Engineer: How does a small binder hold a surface that mixes exposed hydrophobic side chains with charged, polar loops? The target is a cupin type-2 domain-containing protein from Flavobacteriales.

Target sequence: MIKSMISICTALLLSVTIQAQEYFNLNVLKNAAPDHNVNVHSLCSDSYESSYIIWVQDSVKPHYHAEHTELVYVLEGKGRFFIGDTSYLIKPGDYLRIPQGKIHSFKNNTENEVKVISIQTPEFKGKDRIWVEKQE

Starting 65-residue minibinder: NELKKLQHEAQKFLQENPEEFEKDLDDFEKFKKTFSKFYKGEATEELIKQYFEFYKENIPKLFAF

Backbone model:
Amino acid sequence: MIKSMISICTALLLSVTIQAQEYFNLNVLKNAAPDHNVNVHSLCSDSYESSYIIWVQDSVKPHYHAEHTELVYVLEGKGRFFIGDTSYLIKPGDYLRIPQGKIHSFKNNTENEVKVISIQTPEFKGKDRIWVEKQE
Amino acid sequence: NELKKLQHEAQKFLQENPEEFEKDLDDFEKFKKTFSKFYKGEATEELIKQYFEFYKENIPKLFAF
């Protein structure tokens, strides 16, 4: 009986993984780690782009991507988004394009989390992130 | 389970100072030194080793942007 239950669970996990590649309802995705400052959920990735849902409670420290353009669309929440020498008060519906090499950061100025979709072009393999030494 | 709880707390801790932990902390003594700068409270060497193993296996996924 226990052996049968394990086999069934394994098959279900494989099925879910295969079926969820091309369609997501982003509005129903919930933050599984709301006690983390940042939580990242992978959506899609291939040689042309990598897509993520990102929840932010407090802030993202200044950094840039040397070999990627990043596109950000705000789904929920508000805050101040810094790109180069300019900043923007962002809200749901706002779209930001962060050019390759451009220093950016974020500060949540509210008590509610921010939820965005982030798309990196080309494929983001997890390493093209250069942190900037702190500035007062 | 306990492993998932450890990994959840480890990720929470590590992402609070991503600029410090995304450095190449490739041995335990380097990691322990950075860990001790930021960890609040007491940590046994066993706990620090568990965080180090999680860190080594998960660096590409630990930080958002």

Analyst: It has to cover the greasy parts while giving nearby polar groups suitable partners. Here the binder's first helix runs past target H36, K61 and W131, while its terminal F65 rests against target I54, V56 and V60. Every structure and effect on binding is a computational prediction, with nothing measured.

Engineer: The first round is A64E, in the binder's tail. What happens?

Analyst: Computed binding goes down sharply. The alanine only grazes target V40, I54 and R129, and with glutamate the model cannot place the binder reliably. A larger, charged group may fit poorly beside those hydrophobic residues, but there are no dependable new contacts to check.

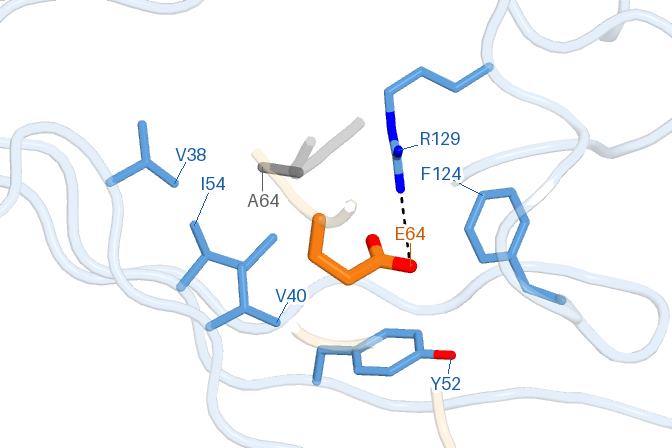
A64E near target V40, I54 and R129, with the old side chain in gray, the new one in orange and target residues in blue. In every panel, a dashed line is a polar contact in that particular model; some don't hold up in repeat predictions, and the text doesn't count them.

Engineer: And E19K, in the first helix?

Analyst: It is predicted to impair binding severely. The glutamate forms a salt bridge with target K61 and lies against target W131. With lysine, no trustworthy arrangement emerges, plausibly because positive charge now faces positive charge.

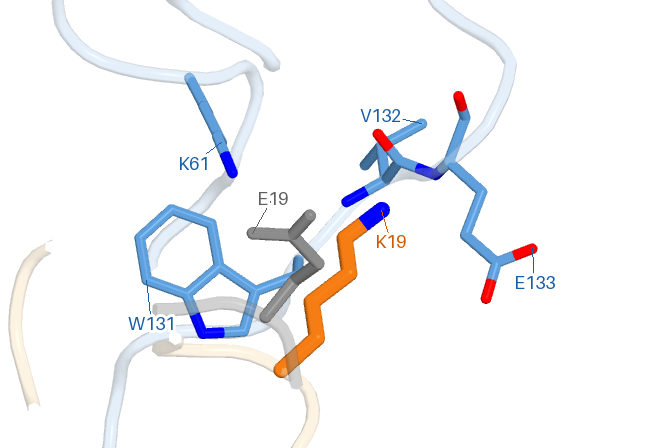
E19K with target K61 and W131.

Engineer: What about its neighbor, with P18D?

Analyst: Computed binding goes up, and this becomes the running best. Proline simply leans on target K61 and W131. Aspartate keeps the tryptophan contact and makes salt bridges with target K61 and R129, which likely suits this basic patch. The binder also settles differently: its Q11 gains hydrogen bonds to target H36 and N39, while its K12 loses a salt bridge with target D35.

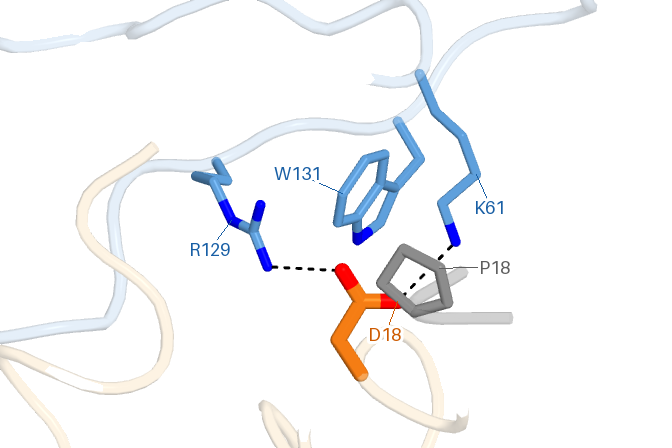
P18D with target K61, R129 and W131.

Engineer: With D18 in place, how does F65M fare at the C-terminus?

Analyst: The modelled interaction gets weaker. Phenylalanine sits against target I54 and V60. Methionine keeps those contacts and also reaches target V38 and R129, so touching more residues is not enough. A rigid aromatic ring may fill this spot better than a flexible chain.

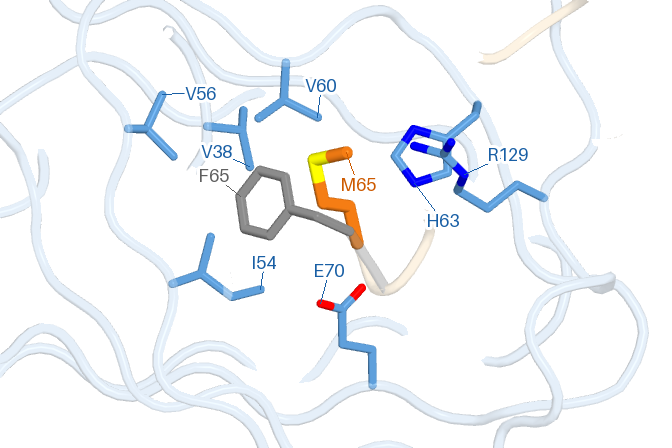
F65M with target V38, I54, V60 and R129.

Engineer: What does E22D do, in the loop after the first helix?

Analyst: It is predicted to improve binding, and joins D18 in the running best. Like glutamate, aspartate pairs with target R129 and both touches and hydrogen-bonds to target W131. Binder D24 also gains contact with target K127. Perhaps the shorter side chain holds the same partners with less flexibility to give up.

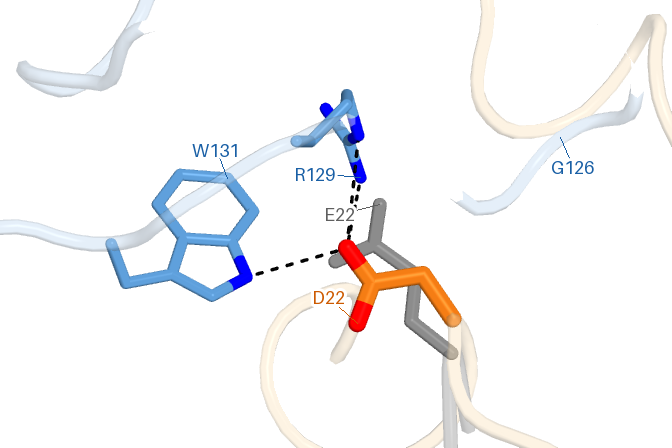
E22D with target R129 and W131.

Engineer: Back in the helix, what comes of Q15R?

Analyst: That design is expected to be a much weaker binder. Glutamine only skims target H36, V38 and V40. Arginine lies along target V38, N39 and V40, hydrogen-bonding to N39 and the V38 backbone. Binder D24 loses target K127, but the contacts offer no clear reason for so large a drop.

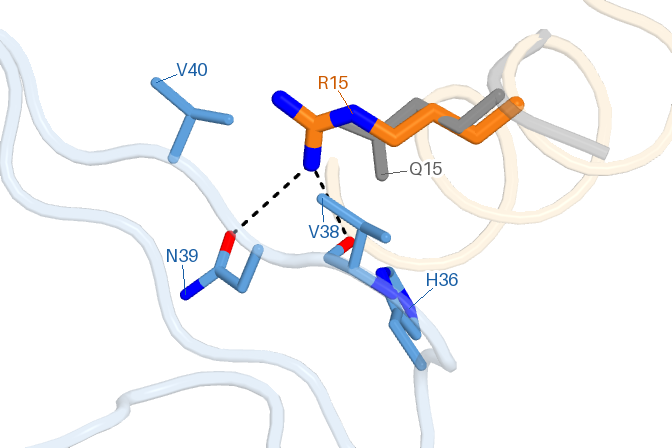
Q15R with target H36, V38, N39 and V40.

Engineer: And E16K, one position along?

Analyst: Computed binding falls steeply. The glutamate has no consistent target contact, and lysine just brushes target K61. Binder D22 loses its hydrogen bond to target W131, and binder D24 leaves target K127. Reversing a charge near a basic patch could be costly even without close contact.

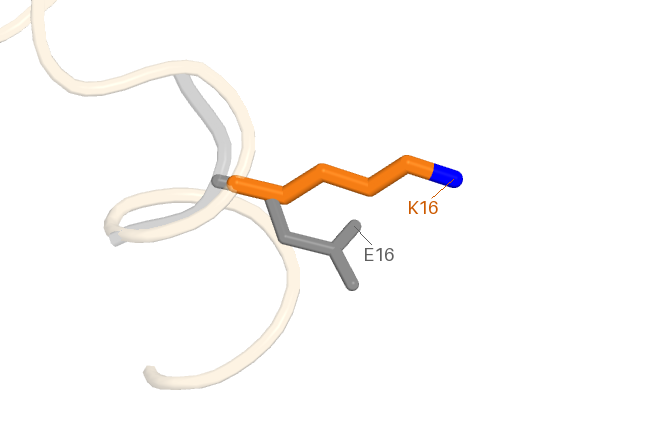
E16K, with no target residue close enough to be drawn.

Engineer: How does F63I do in the tail?

Analyst: It is far inferior by the score. Phenylalanine lies against target R129 and hydrogen-bonds to it through the backbone. Isoleucine touches target F124, G126, K127 and R129 but lacks that bond, and binder D18 loses its salt bridge to the same arginine. The change may unsettle how R129 is held.

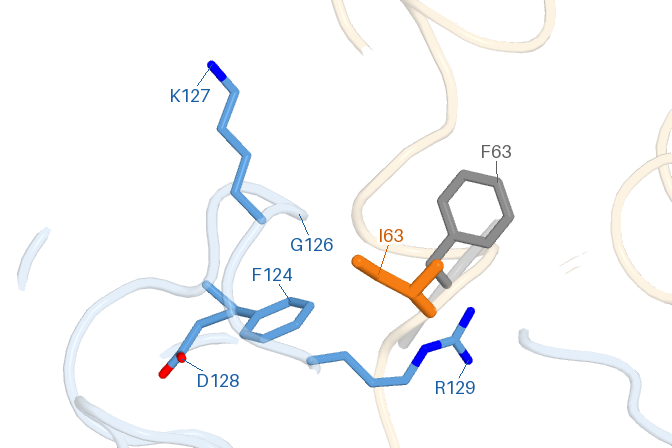
F63I with target F124, G126, K127 and R129.

Engineer: What about A64I?

Analyst: The modelled interaction gets much weaker. In the running best, alanine nestles against target Y52 and F124. Isoleucine adds target V40 and Q120, while binder D24 loses target K127. Since glutamate also fares badly here, the likely constraint is size, whatever the polarity.

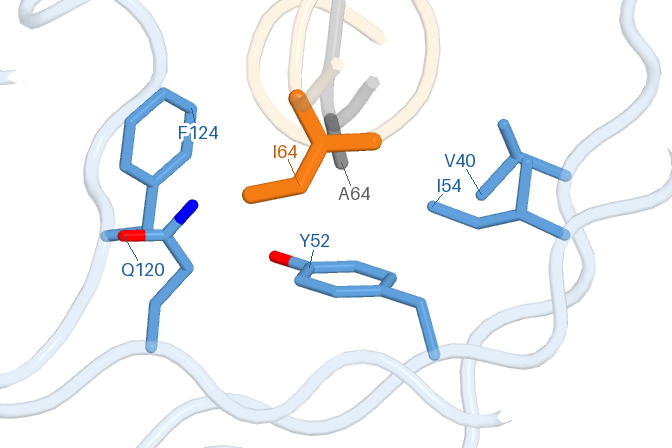
A64I with target V40, Y52, Q120 and F124.

Engineer: And F63Y, which adds a hydroxyl to the ring?

Analyst: Computed binding goes down by a wide margin. Phenylalanine's close contact and backbone hydrogen bond with target R129 give way to glancing contacts with target F124, G126 and R129. Binder F65 also slips off target I54. Both replacements at binder position 63 lose that backbone bond, suggesting that phenylalanine helps seat the tail.

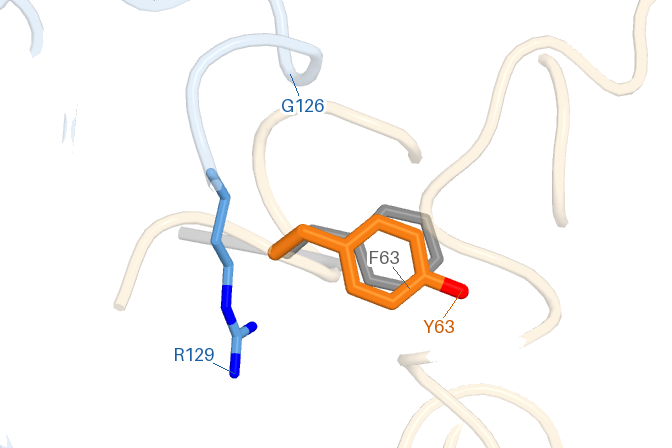
F63Y with target G126 and R129.

Engineer: What happens with Q11S, earlier in the helix?

Analyst: It is predicted to impair binding greatly. Glutamine rests on target H36 and hydrogen-bonds to it and to target N39. Serine hardly reaches H36, probably being too short to span the gap. Binder H8 also loses a hydrogen bond to that histidine, and binder D22 parts from target W131.

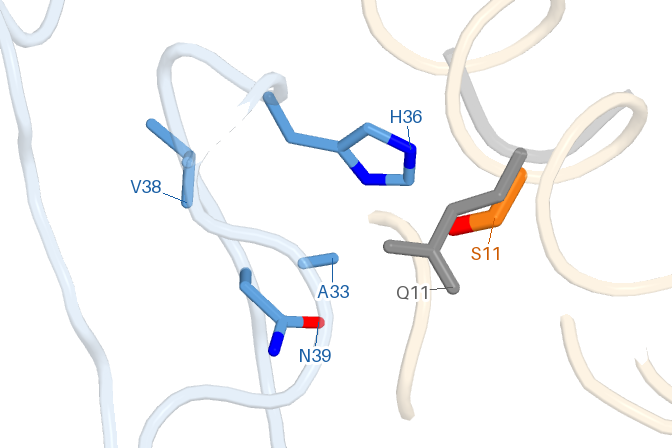
Q11S with target H36 and N39.

Engineer: How does D18M compare?

Analyst: It is much inferior by the score. Methionine still touches target W131 but cannot make aspartate's salt bridges with target K61 and R129. Hydrophobic contact alone seems a poor substitute for charge here.

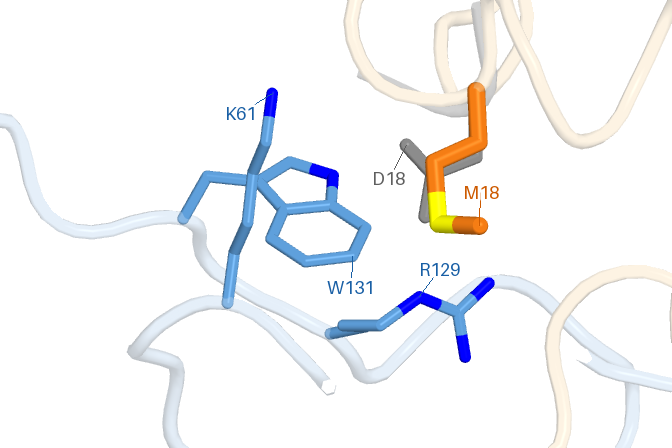
D18M with target K61, R129 and W131.

Engineer: And E19N?

Analyst: This design is expected to be a stronger binder, so N19 joins D18 and D22 in the running best. Asparagine replaces the salt bridge to target K61 with a hydrogen bond and stays against target W131, while binder E16 gains a backbone hydrogen bond to that lysine. With binder D18 already supplying charge, a neutral partner may suffice at position 19, whereas a positive one would be repelled.

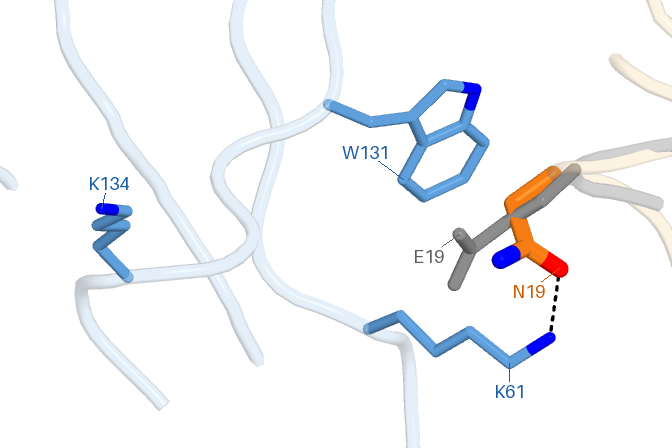
E19N with target K61 and W131.

Engineer: What about K61I, at the binder's own lysine in the tail?

Analyst: The modelled interaction weakens drastically. Both side chains touch target V40, so the local contact doesn't explain it. The losses lie elsewhere: binder D22's salt bridge with target R129, binder P60's contact with target F124 and binder Q11's hydrogen bond to target H36.

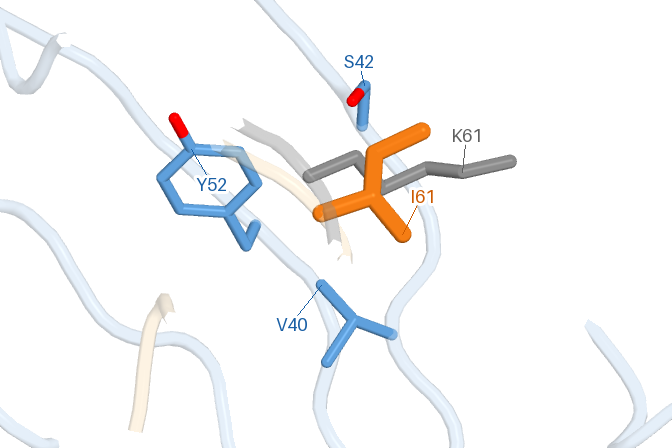
Binder K61I with target V40, S42 and Y52.

Engineer: What does D18P, a return to the starting residue, do in this background?

Analyst: Computed binding drops a long way. Proline touches target W131 and makes a backbone hydrogen bond to it, but the salt bridges with target K61 and R129 disappear. Binder E16 and N19 also lose their hydrogen bonds to that lysine, so aspartate may help position it for them.

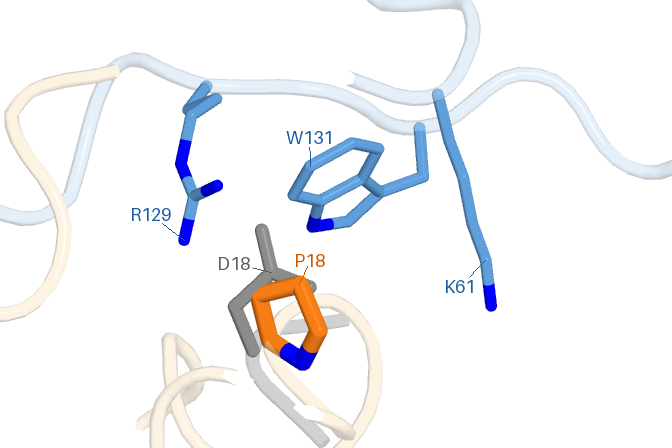
D18P with target K61, R129 and W131.

Engineer: How does F65I fare?

Analyst: It is expected to be a far weaker binder. Phenylalanine now covers target V38, I54 and V60, with backbone hydrogen bonds to target H63 and R129. Isoleucine keeps V38, V60 and H63 but loses I54 and R129. Together with methionine's result, this suggests that the ring's shape matters beyond being hydrophobic.

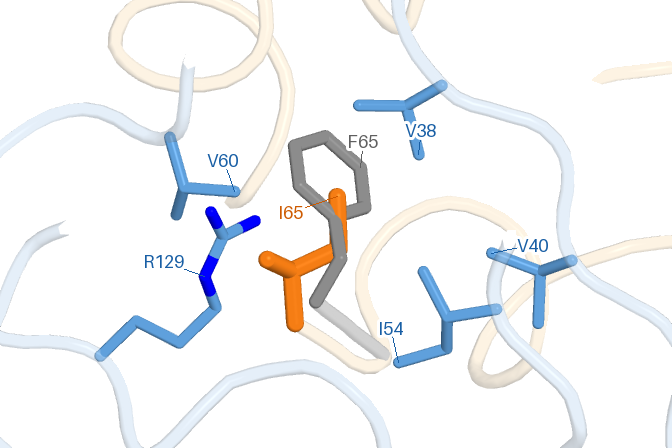
F65I with target V38, I54, V60 and R129.

Engineer: And D18H?

Analyst: It is predicted to impair binding heavily. Histidine touches and hydrogen-bonds to target R129, but aspartate's salt bridges and its contact with target W131 are gone. Binder E16 and N19 again lose their bonds to target K61. Proline, methionine and histidine all lack the negative charge, which is the simplest shared explanation.

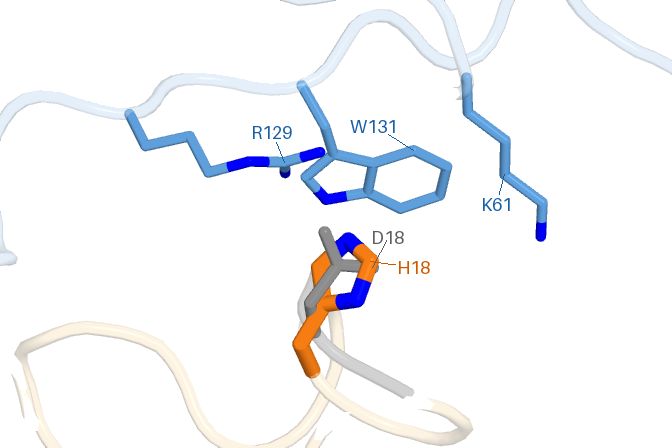
D18H with target K61, R129 and W131.

Engineer: Which design comes out best overall?

Analyst: The one carrying P18D, E22D and E19N. Its computed binding is far above the starting design's, and its interface is predicted with confidence.

Final sequence: NELKKLQHEAQKFLQENDNEFDKDLDDFEKFKKTFSKFYKGEATEELIKQYFEFYKENIPKLFAF

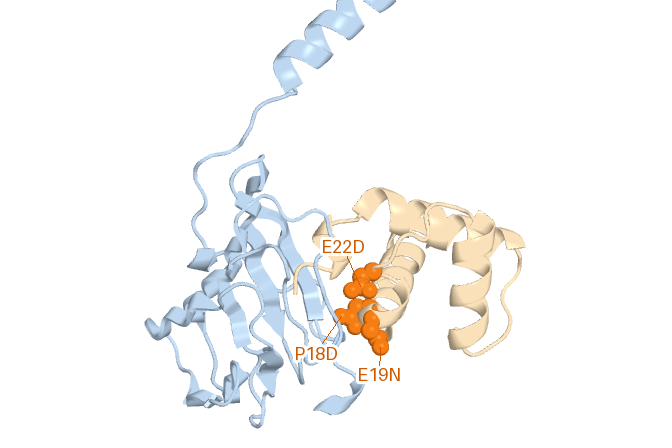
The whole final complex, with the target in pale blue, the binder in pale orange and side chains that differ from the start as orange spheres.

Engineer: So what does this target want from a binder?

Analyst: The predictions favor short polar side chains around target K61, R129 and W131: aspartate at binder positions 18 and 22, and asparagine at 19. Binder D24 adds a salt bridge with target K127. Along the helix, binder H8, Q11 and K12 gather around target H36, and position 11 appears to need glutamine's reach.

In the binder's tail, they favor phenylalanine at 63 against target R129, a small alanine at 64 against target Y52 and F124, and phenylalanine at 65 over target V38, I54 and V60. Keeping binder K61 is also favored, for unclear reasons.

They argue against new positive charge at binder positions 15, 16 or 19, removing the charge at 18, enlarging 64 and replacing either tail phenylalanine. Extra contacts alone are a poor guide, since several changes touch more of the target and still lower computed binding.